# A nanobody against an Actinomycetes isochorismatase

The starting design was a 112-residue nanobody that lay across helices and loops of an Actinomycetes isochorismatase, using all three CDRs and part of its framework. All structures and outcomes here were computed, and none was confirmed by experiment.

Target, possibly one domain of the enzyme: MTTSTSDQTIVSRQTALMLMDFQPAILSRIPHRDALMESVRVALGWAREHGVKVVFVRVAFAPEDYDAIPHHHKAFGPAKQGRLFADGDPALEVDPALAVRDGDIVVRKTRYGAFSTTDLHALFGDESIDTLVVGGISTAGVVLSTVREASDQDYRIFVLADATDDPDPEVHRVLIAKVLPRQADVITTADLNALVRNVRPASAVVDG

Starting nanobody: EVQLVESGGGLVQAGGSLRLSCVASGIDYGLFFTAWYRQPPGNERDWVATISYGKRKYADSVKGRFTVSRDNAKNTLYLQMNSLEPEDTATYYCWDWFDIIWGQGTLVTVSS

Folding the sequences together gives this model.
Amino acid sequence: MTTSTSDQTIVSRQTALMLMDFQPAILSRIPHRDALMESVRVALGWAREHGVKVVFVRVAFAPEDYDAIPHHHKAFGPAKQGRLFADGDPALEVDPALAVRDGDIVVRKTRYGAFSTTDLHALFGDESIDTLVVGGISTAGVVLSTVREASDQDYRIFVLADATDDPDPEVHRVLIAKVLPRQADVITTADLNALVRNVRPASAVVDG
Amino acid sequence: EVQLVESGGGLVQAGGSLRLSCVASGIDYGLFFTAWYRQPPGNERDWVATISYGKRKYADSVKGRFTVSRDNAKNTLYLQMNSLEPEDTATYYCWDWFDIIWGQGTLVTVSS
């Protein structure tokens, strides 16, 4: 249930936009990729305009990361043996269309969630980040894992439904409608400007 | 829904050749980070070959004899197996990283 706009207001310098796993290899599995990427571009523009920290998360393995995968791991065990996800592959970079800038944070993870195999929580503490606006692919993968972990770490969380997607539309729908709202406010990019409430500087004095 | 279907297995004499196919359905284009595995009778499933961004990697036991390739227009991964040995006898599978799924497998039997 939505609340008043005052309940949704954020502090921009305490907020990060997390864009997760927008990598060519992963995007190749997403129907309606153009609409998804347009929403991501809108979110990026908003973050740039309002001084919101931009964070990109990507999955890729350095040679030493394979040693940490137990052979019984259902999802990543076969990747270990075949050395899939090897870092250095252009298909595993943040998609060039997102135009990563100096000053953006880019973290590399080796499991589903954005926090468990990275220093991102510590980085957010150093930056005084307590509010997350998240988008990513897939809804059942990185987004689900990250939102649940962020909730356990006491972040205020917004999920951008139009900057999040899954190849299975039923999985996406159920997670967006029934699961993620338990931990996060699920919004769209159209709602972003309302979060920051543009207040004109009270002392804008013209010297005459 | 993504599905992987292997084909091309059969009985072949040592020194012979076979070409395996893995056809993917339920995706729009290109198989990234897919690989061939095999399971010899009574043994664990072992990695055989990977193709990723034009780079090809092979297990030492098949290097020089097997070639992996990909046709993105057909969503198909291929394994060309030459100079087959009895030790190559196995059920061959393809595997997809994104959905964490296996094909049903295709049996290759190499007789001496």

Numbering is sequential along each chain and follows no antibody scheme. In CDR3, Asp96 and Asp99 formed salt bridges with target Arg29, while Trp95, Trp97 and Phe98 covered largely nonpolar surface. CDR1 lay along the target's Ala25 to Arg29 stretch, and CDR2 faced its Asp89. Framework residues Tyr37, Trp47 and Trp102 met the target between Pro78 and Gly82. Each variant was made from, and compared with, the best design so far, the incumbent.

## The CDR3 aromatics and their neighbours

W97T/F98R gave a large predicted loss. Binder Trp97 had rested on target Phe85, and Phe98 on target Ile26, Arg29 and Pro167. The variant could not be placed reliably, so lost hydrophobic packing is only a plausible explanation.

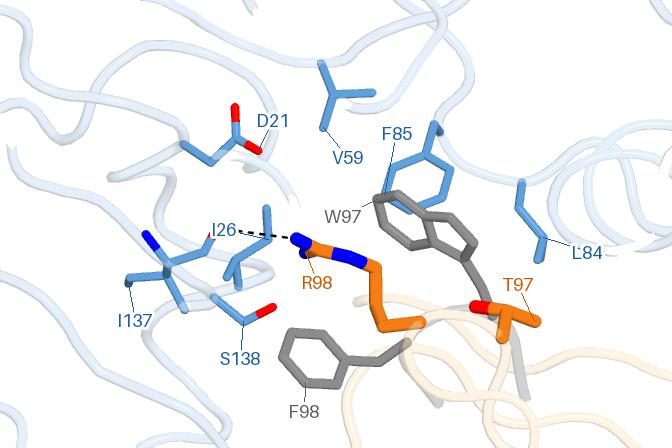
W97T/F98R near target Ile26, Leu84 and Phe85, with old side chains gray, new ones orange and target residues blue. These views use one predicted model apiece and draw its polar contacts as dashes; the text goes by what most predictions agree on, which may be fewer bonds.

With W95L/D99S, predicted binding was reduced. Binder Trp95 had spanned target Pro78, Ala79 and Leu84, whereas leucine reached only the proline. Serine gave up a salt bridge to target Arg29, so either swap could have been responsible.

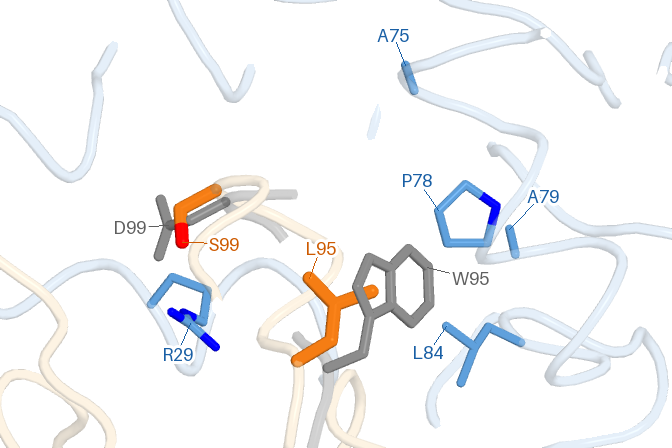
W95L/D99S beside target Arg29, Pro78, Ala79 and Leu84.

F33L/S52M/D99L improved predicted binding and became the incumbent. Binder residue 33 moved from target Ala25 and Leu92 to Phe85. Met52 traded a hydrogen bond to target Asp89 for contact with Leu84, and Leu99 traded its salt bridge for target Pro167. Binder Tyr29 also gained a hydrogen bond to target Asp165. Added nonpolar contact may have outweighed the polar bonds surrendered.

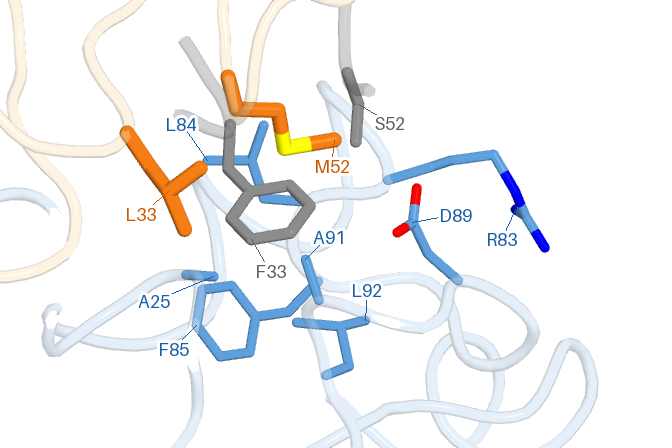
F33L/S52M among target Ala25, Leu84, Phe85 and Asp89.

## The loops around target Arg29 and Pro167

G30N/F32P left predicted binding unchanged, and the incumbent stayed, as it did after every tie. Binder residue 30 lost its backbone hydrogen bonds to target Arg29, and Pro32 held that arginine but released target Ala25 and Ile26. New contacts from binder Tyr29 and Trp97 may have compensated.

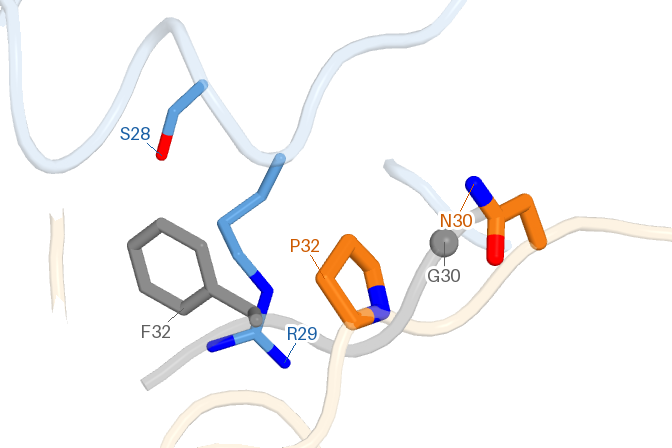
G30N/F32P by target Ser28 and Arg29, with the old binder overlaid on the new pose.

G30A/D96Q/F98V was predicted to be harmful. The binder's neutral Gln96 lost the salt bridge to target Arg29, a likely cost. Its Phe98 had been touching target Ile26, Ile137, Ser138 and Pro167, of which valine kept only the last.

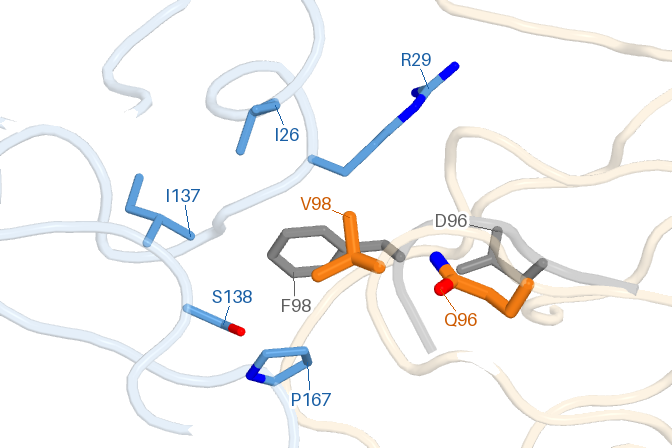
D96Q/F98V with target Ile26, Arg29, Ile137 and Pro167.

F32I/I100L made no appreciable difference to predicted binding. Binder Ile32 stayed against target Ile26 and Arg29 but lost Ala25 and a backbone hydrogen bond. Leu100 kept target Ala75 and added Tyr112, so both swaps preserved much of the packing.

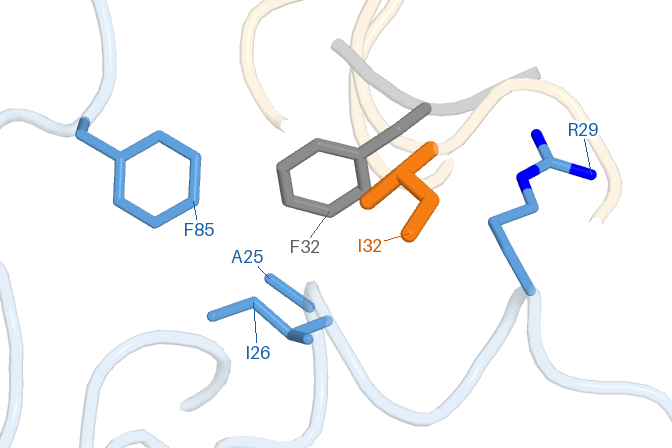
F32I facing target Ala25, Ile26, Arg29 and Phe85.

L31Q/F98D/I100L was predicted to be harmless. Binder Gln31 bonded to the backbone of target Ser28, replacing a bond to Arg29, and Leu100 again reached target Tyr112. Asp98 retained only target Pro167, suggesting that the ring was dispensable or its loss was offset.

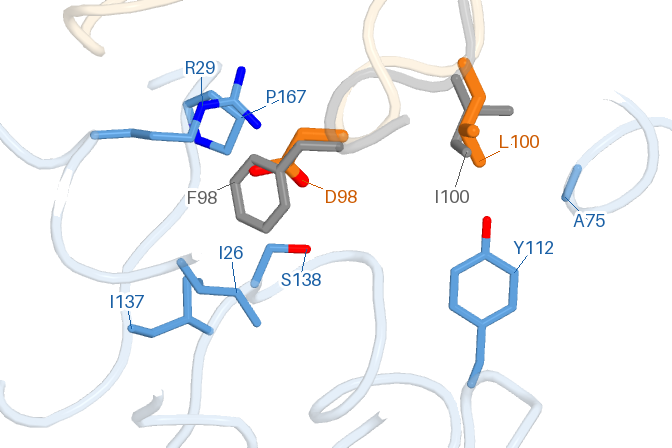
F98D/I100L near target Ile26, Ala75, Tyr112 and Pro167.

Predicted binding was also unchanged by I27Y/F32L/L99F. Binder Tyr27 and Phe99 both reached target Asp168, while Leu32 let go of target Ala25 and Ile26, and Tyr29 lost its bond to target Asp165. The exchanges apparently balanced.

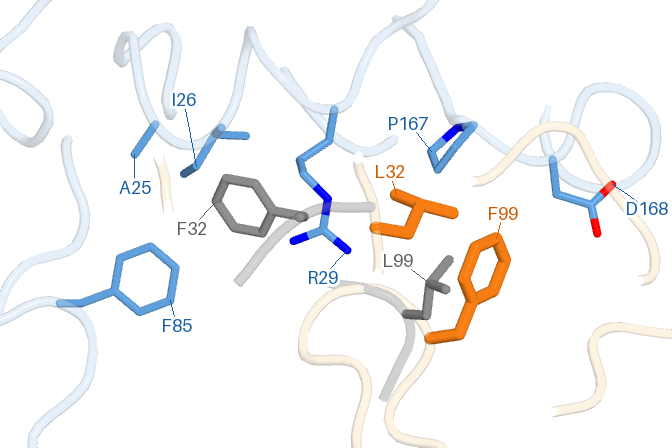
F32L/L99F beside target Ile26, Arg29, Pro167 and Asp168.

I27M/G30M/Y53V was neutral for predicted affinity. Binder residue 27 came away from target Pro167, while Met30 settled against it and target Ile30, Pro31 and Asp166. That may have made up for Val53, which kept target Ala25 but lost Asp89, Ala91 and Leu92.

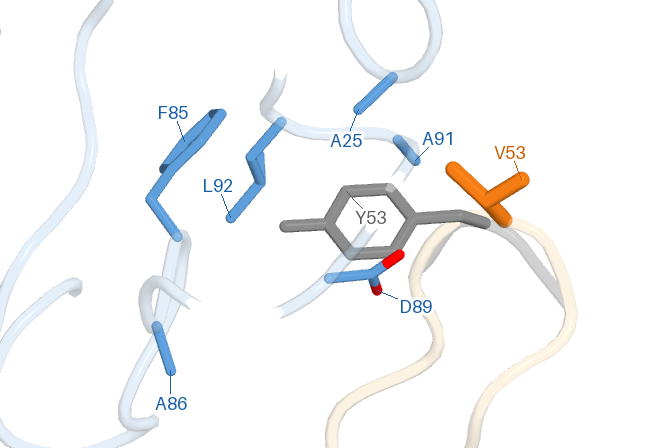
Y53V facing target Ala25, Asp89, Ala91 and Leu92.

G26N/I27K/F98L was expected to reduce affinity. Binder Asn26 only grazed target Pro169, Lys27 lost target Pro167, and Leu98 touched that proline alone. Similar losses at 27 and 98 had been tolerated separately, so the contacts do not clearly explain this result.

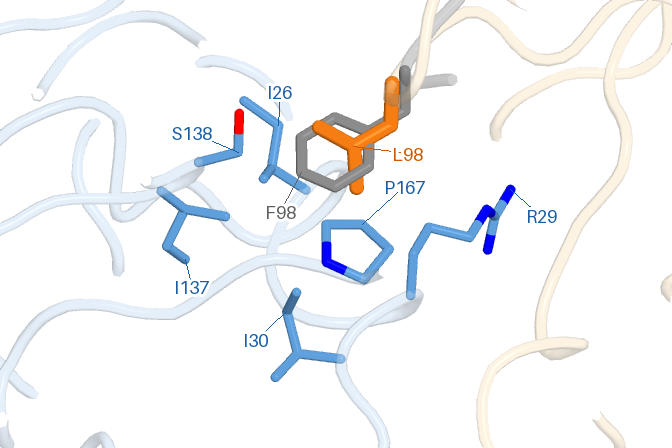
F98L among target Ile26, Ile137, Ser138 and Pro167.

## CDR2 and CDR1, from target Leu84 to Ser28

M52I/K55N brought a predicted loss. Binder Ile52 still met target Leu84, but Asn55 offered target Asp89 a hydrogen bond in place of a salt bridge. Weaker charge pairing or a poorer fit of the branched isoleucine could account for it.

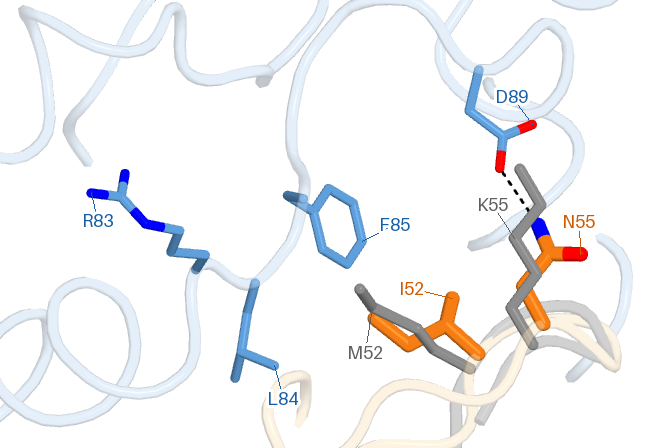
M52I/K55N by target Leu84, Phe85 and Asp89.

L31I/L33R reduced predicted binding. Binder residue 31 kept its backbone bond to target Arg29, whereas residue 33 left target Phe85 and merely brushed that arginine. A positive charge probably suited neither neighbour.

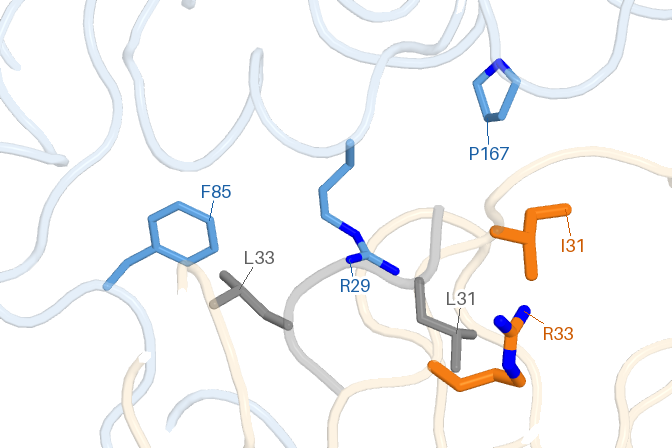
L31I/L33R near target Arg29, Phe85 and Pro167.

D28I/Y29E/F32S was expected to enhance affinity, and all three swaps were carried forward. Binder Glu29 exchanged tyrosine's broad contacts for a place on target Pro31 and a salt bridge to target Arg33. Ser32 hydrogen-bonded to target Ser28, while Ile28 hardly engaged. Polar pairing may suit this edge better than bulky rings.

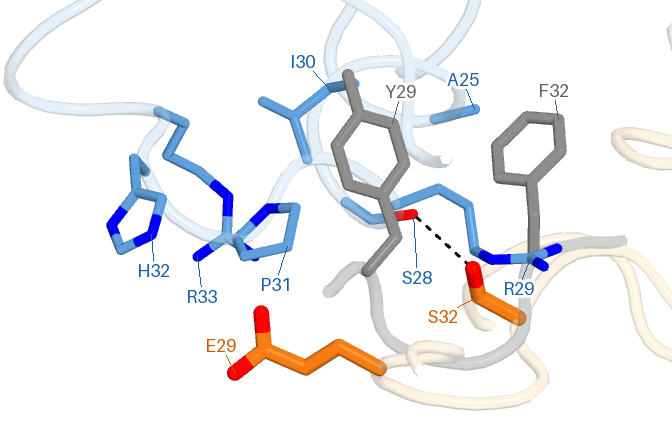
Y29E/F32S alongside target Ser28, Arg29, Pro31 and Arg33.

## The target's Ala25 helix and adjoining surface

G30T/Y53L/D96G sharply reduced predicted binding. Target Arg29 lost both its salbridge partner, binder Asp96, and its bond to the backbone of binder residue 30. Leu53 kept target Ala25 but not Pro24, Ser28 or Ala91, and the binder's Ser32 hydrogen bond also went. Several supports seem to have failed together.

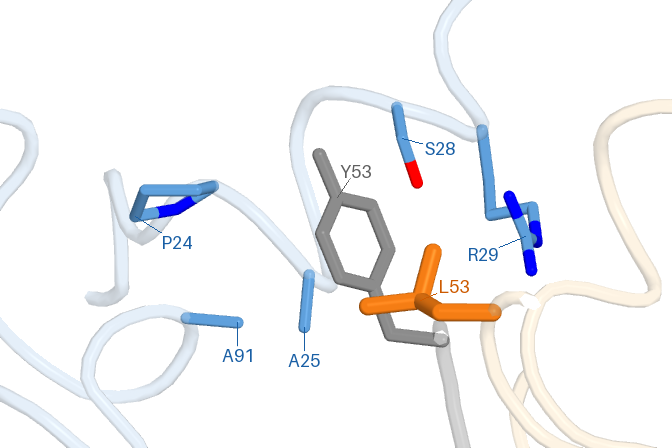
Y53L facing target Pro24, Ala25, Ser28 and Ala91.

E29T/L33F/W97Y was predicted to be harmful. Binder Thr29 could not keep the salt bridge to target Arg33, and Tyr97 exchanged target Phe85 for Ala79. Binder Phe33 still met target Ala25 and Phe85, trading Arg29 for Ile26. The missing charge pair is one possible cause.

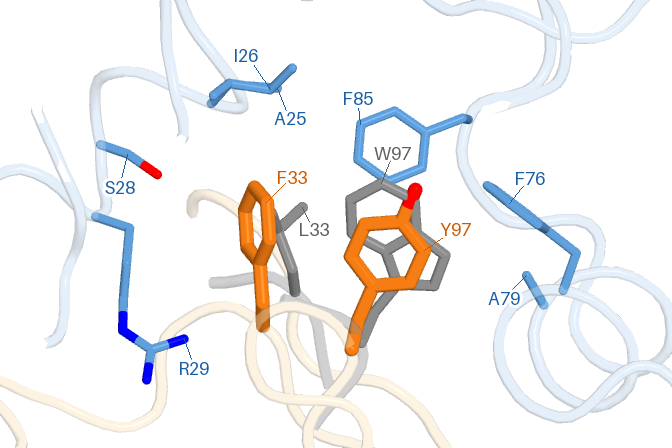
L33F/W97Y among target Ala25, Ile26, Ala79 and Phe85.

For I27V/L33V/D96E, the result was a predicted loss. Binder Glu96 preserved the bridge to target Arg29, but neither valine held on to the target. Val33 was probably too short for target Ala25, Arg29 and Phe85, all of which leucine had reached.

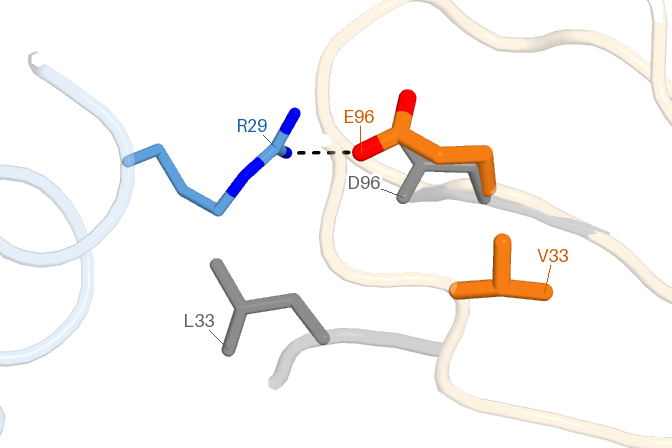
L33V/D96E by target Arg29, with the old binder overlaid on the new pose.

G54D/F98P produced a predicted gain and became the incumbent. Binder Pro98 kept target Arg29 and Pro167 while releasing Ile26, Ile137 and Ser138. Next to it, Trp97 gained a backbone hydrogen bond to target Arg29 and contact with Ala75, so proline may have favorably constrained the loop. Binder Asp54 sat near the like-charged target Asp89, which explains no benefit, but neither swap was tested alone.

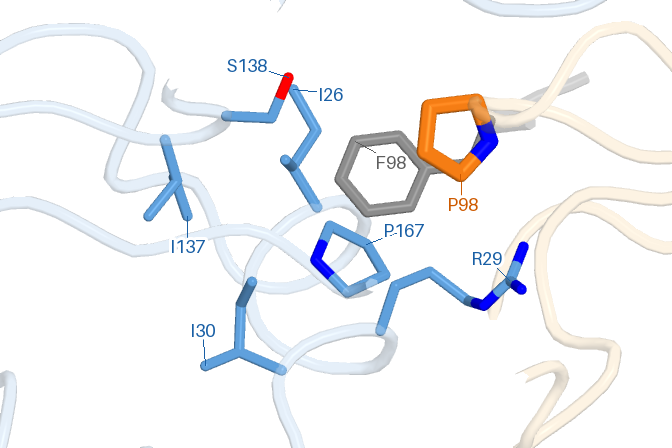
F98P near target Ile26, Arg29, Ile137 and Pro167.

M52I/Y53L lowered predicted affinity. Binder Met52 had lain against target Asp89 and Leu92, whereas isoleucine only skimmed the surface. Leu53 lost target Ser28, and binder Thr50 lost its bond to the backbone of target Gly82, suggesting that CDR2 sat less snugly.

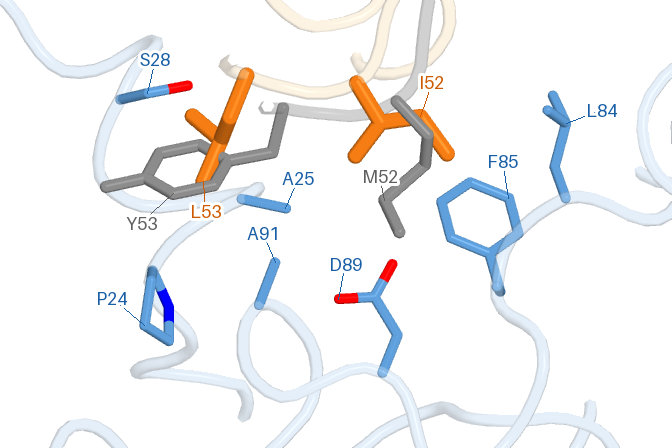
M52I/Y53L beside target Pro24, Ala25, Ser28 and Asp89.

## The whole interface

The best design combined D28I/Y29E/F32S/F33L/S52M/G54D/F98P/D99L. Its predicted binding was greatly improved over the start, and its interface was modelled with confidence.

Final nanobody: EVQLVESGGGLVQAGGSLRLSCVASGIIEGLSLTAWYRQPPGNERDWVATIMYDKRKYADSVKGRFTVSRDNAKNTLYLQMNSLEPEDTATYYCWDWPLIIWGQGTLVTVSS

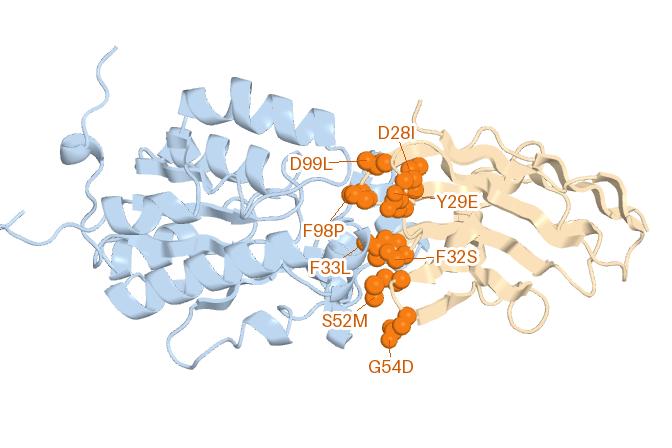
The final complex, with the target pale blue, the binder pale orange and side chains that differ from the start as orange spheres.

The predictions favored a binder that surrounds target Arg29, with an acid at binder position 96 and backbone hydrogen bonds from CDR1 and CDR3. They also favored tryptophans at 95 and 97 over the nonpolar patch around target Pro78, Leu84 and Phe85, with leucine at 33 and methionine at 52. Useful polar partners appeared to be Lys55 for target Asp89 and Ser32 for target Ser28. Binder Glu29 belonged to a favored set, although its salt bridge was absent from the final model. Binder Tyr37, Trp47, Thr50 and Trp102 held the target's Pro78 to Leu84 stretch but were never varied.

Binder positions 32 and 98 did not need rings, and 99 did not need an acid. The predictions argued against neutralizing 96 or 55, shrinking Trp95 or Trp97, placing arginine, valine or phenylalanine at 33, and using isoleucine at 52 or leucine at 53, though valine at 53 was tolerated. Every variant combined swaps, so these preferences for single positions remain inferences.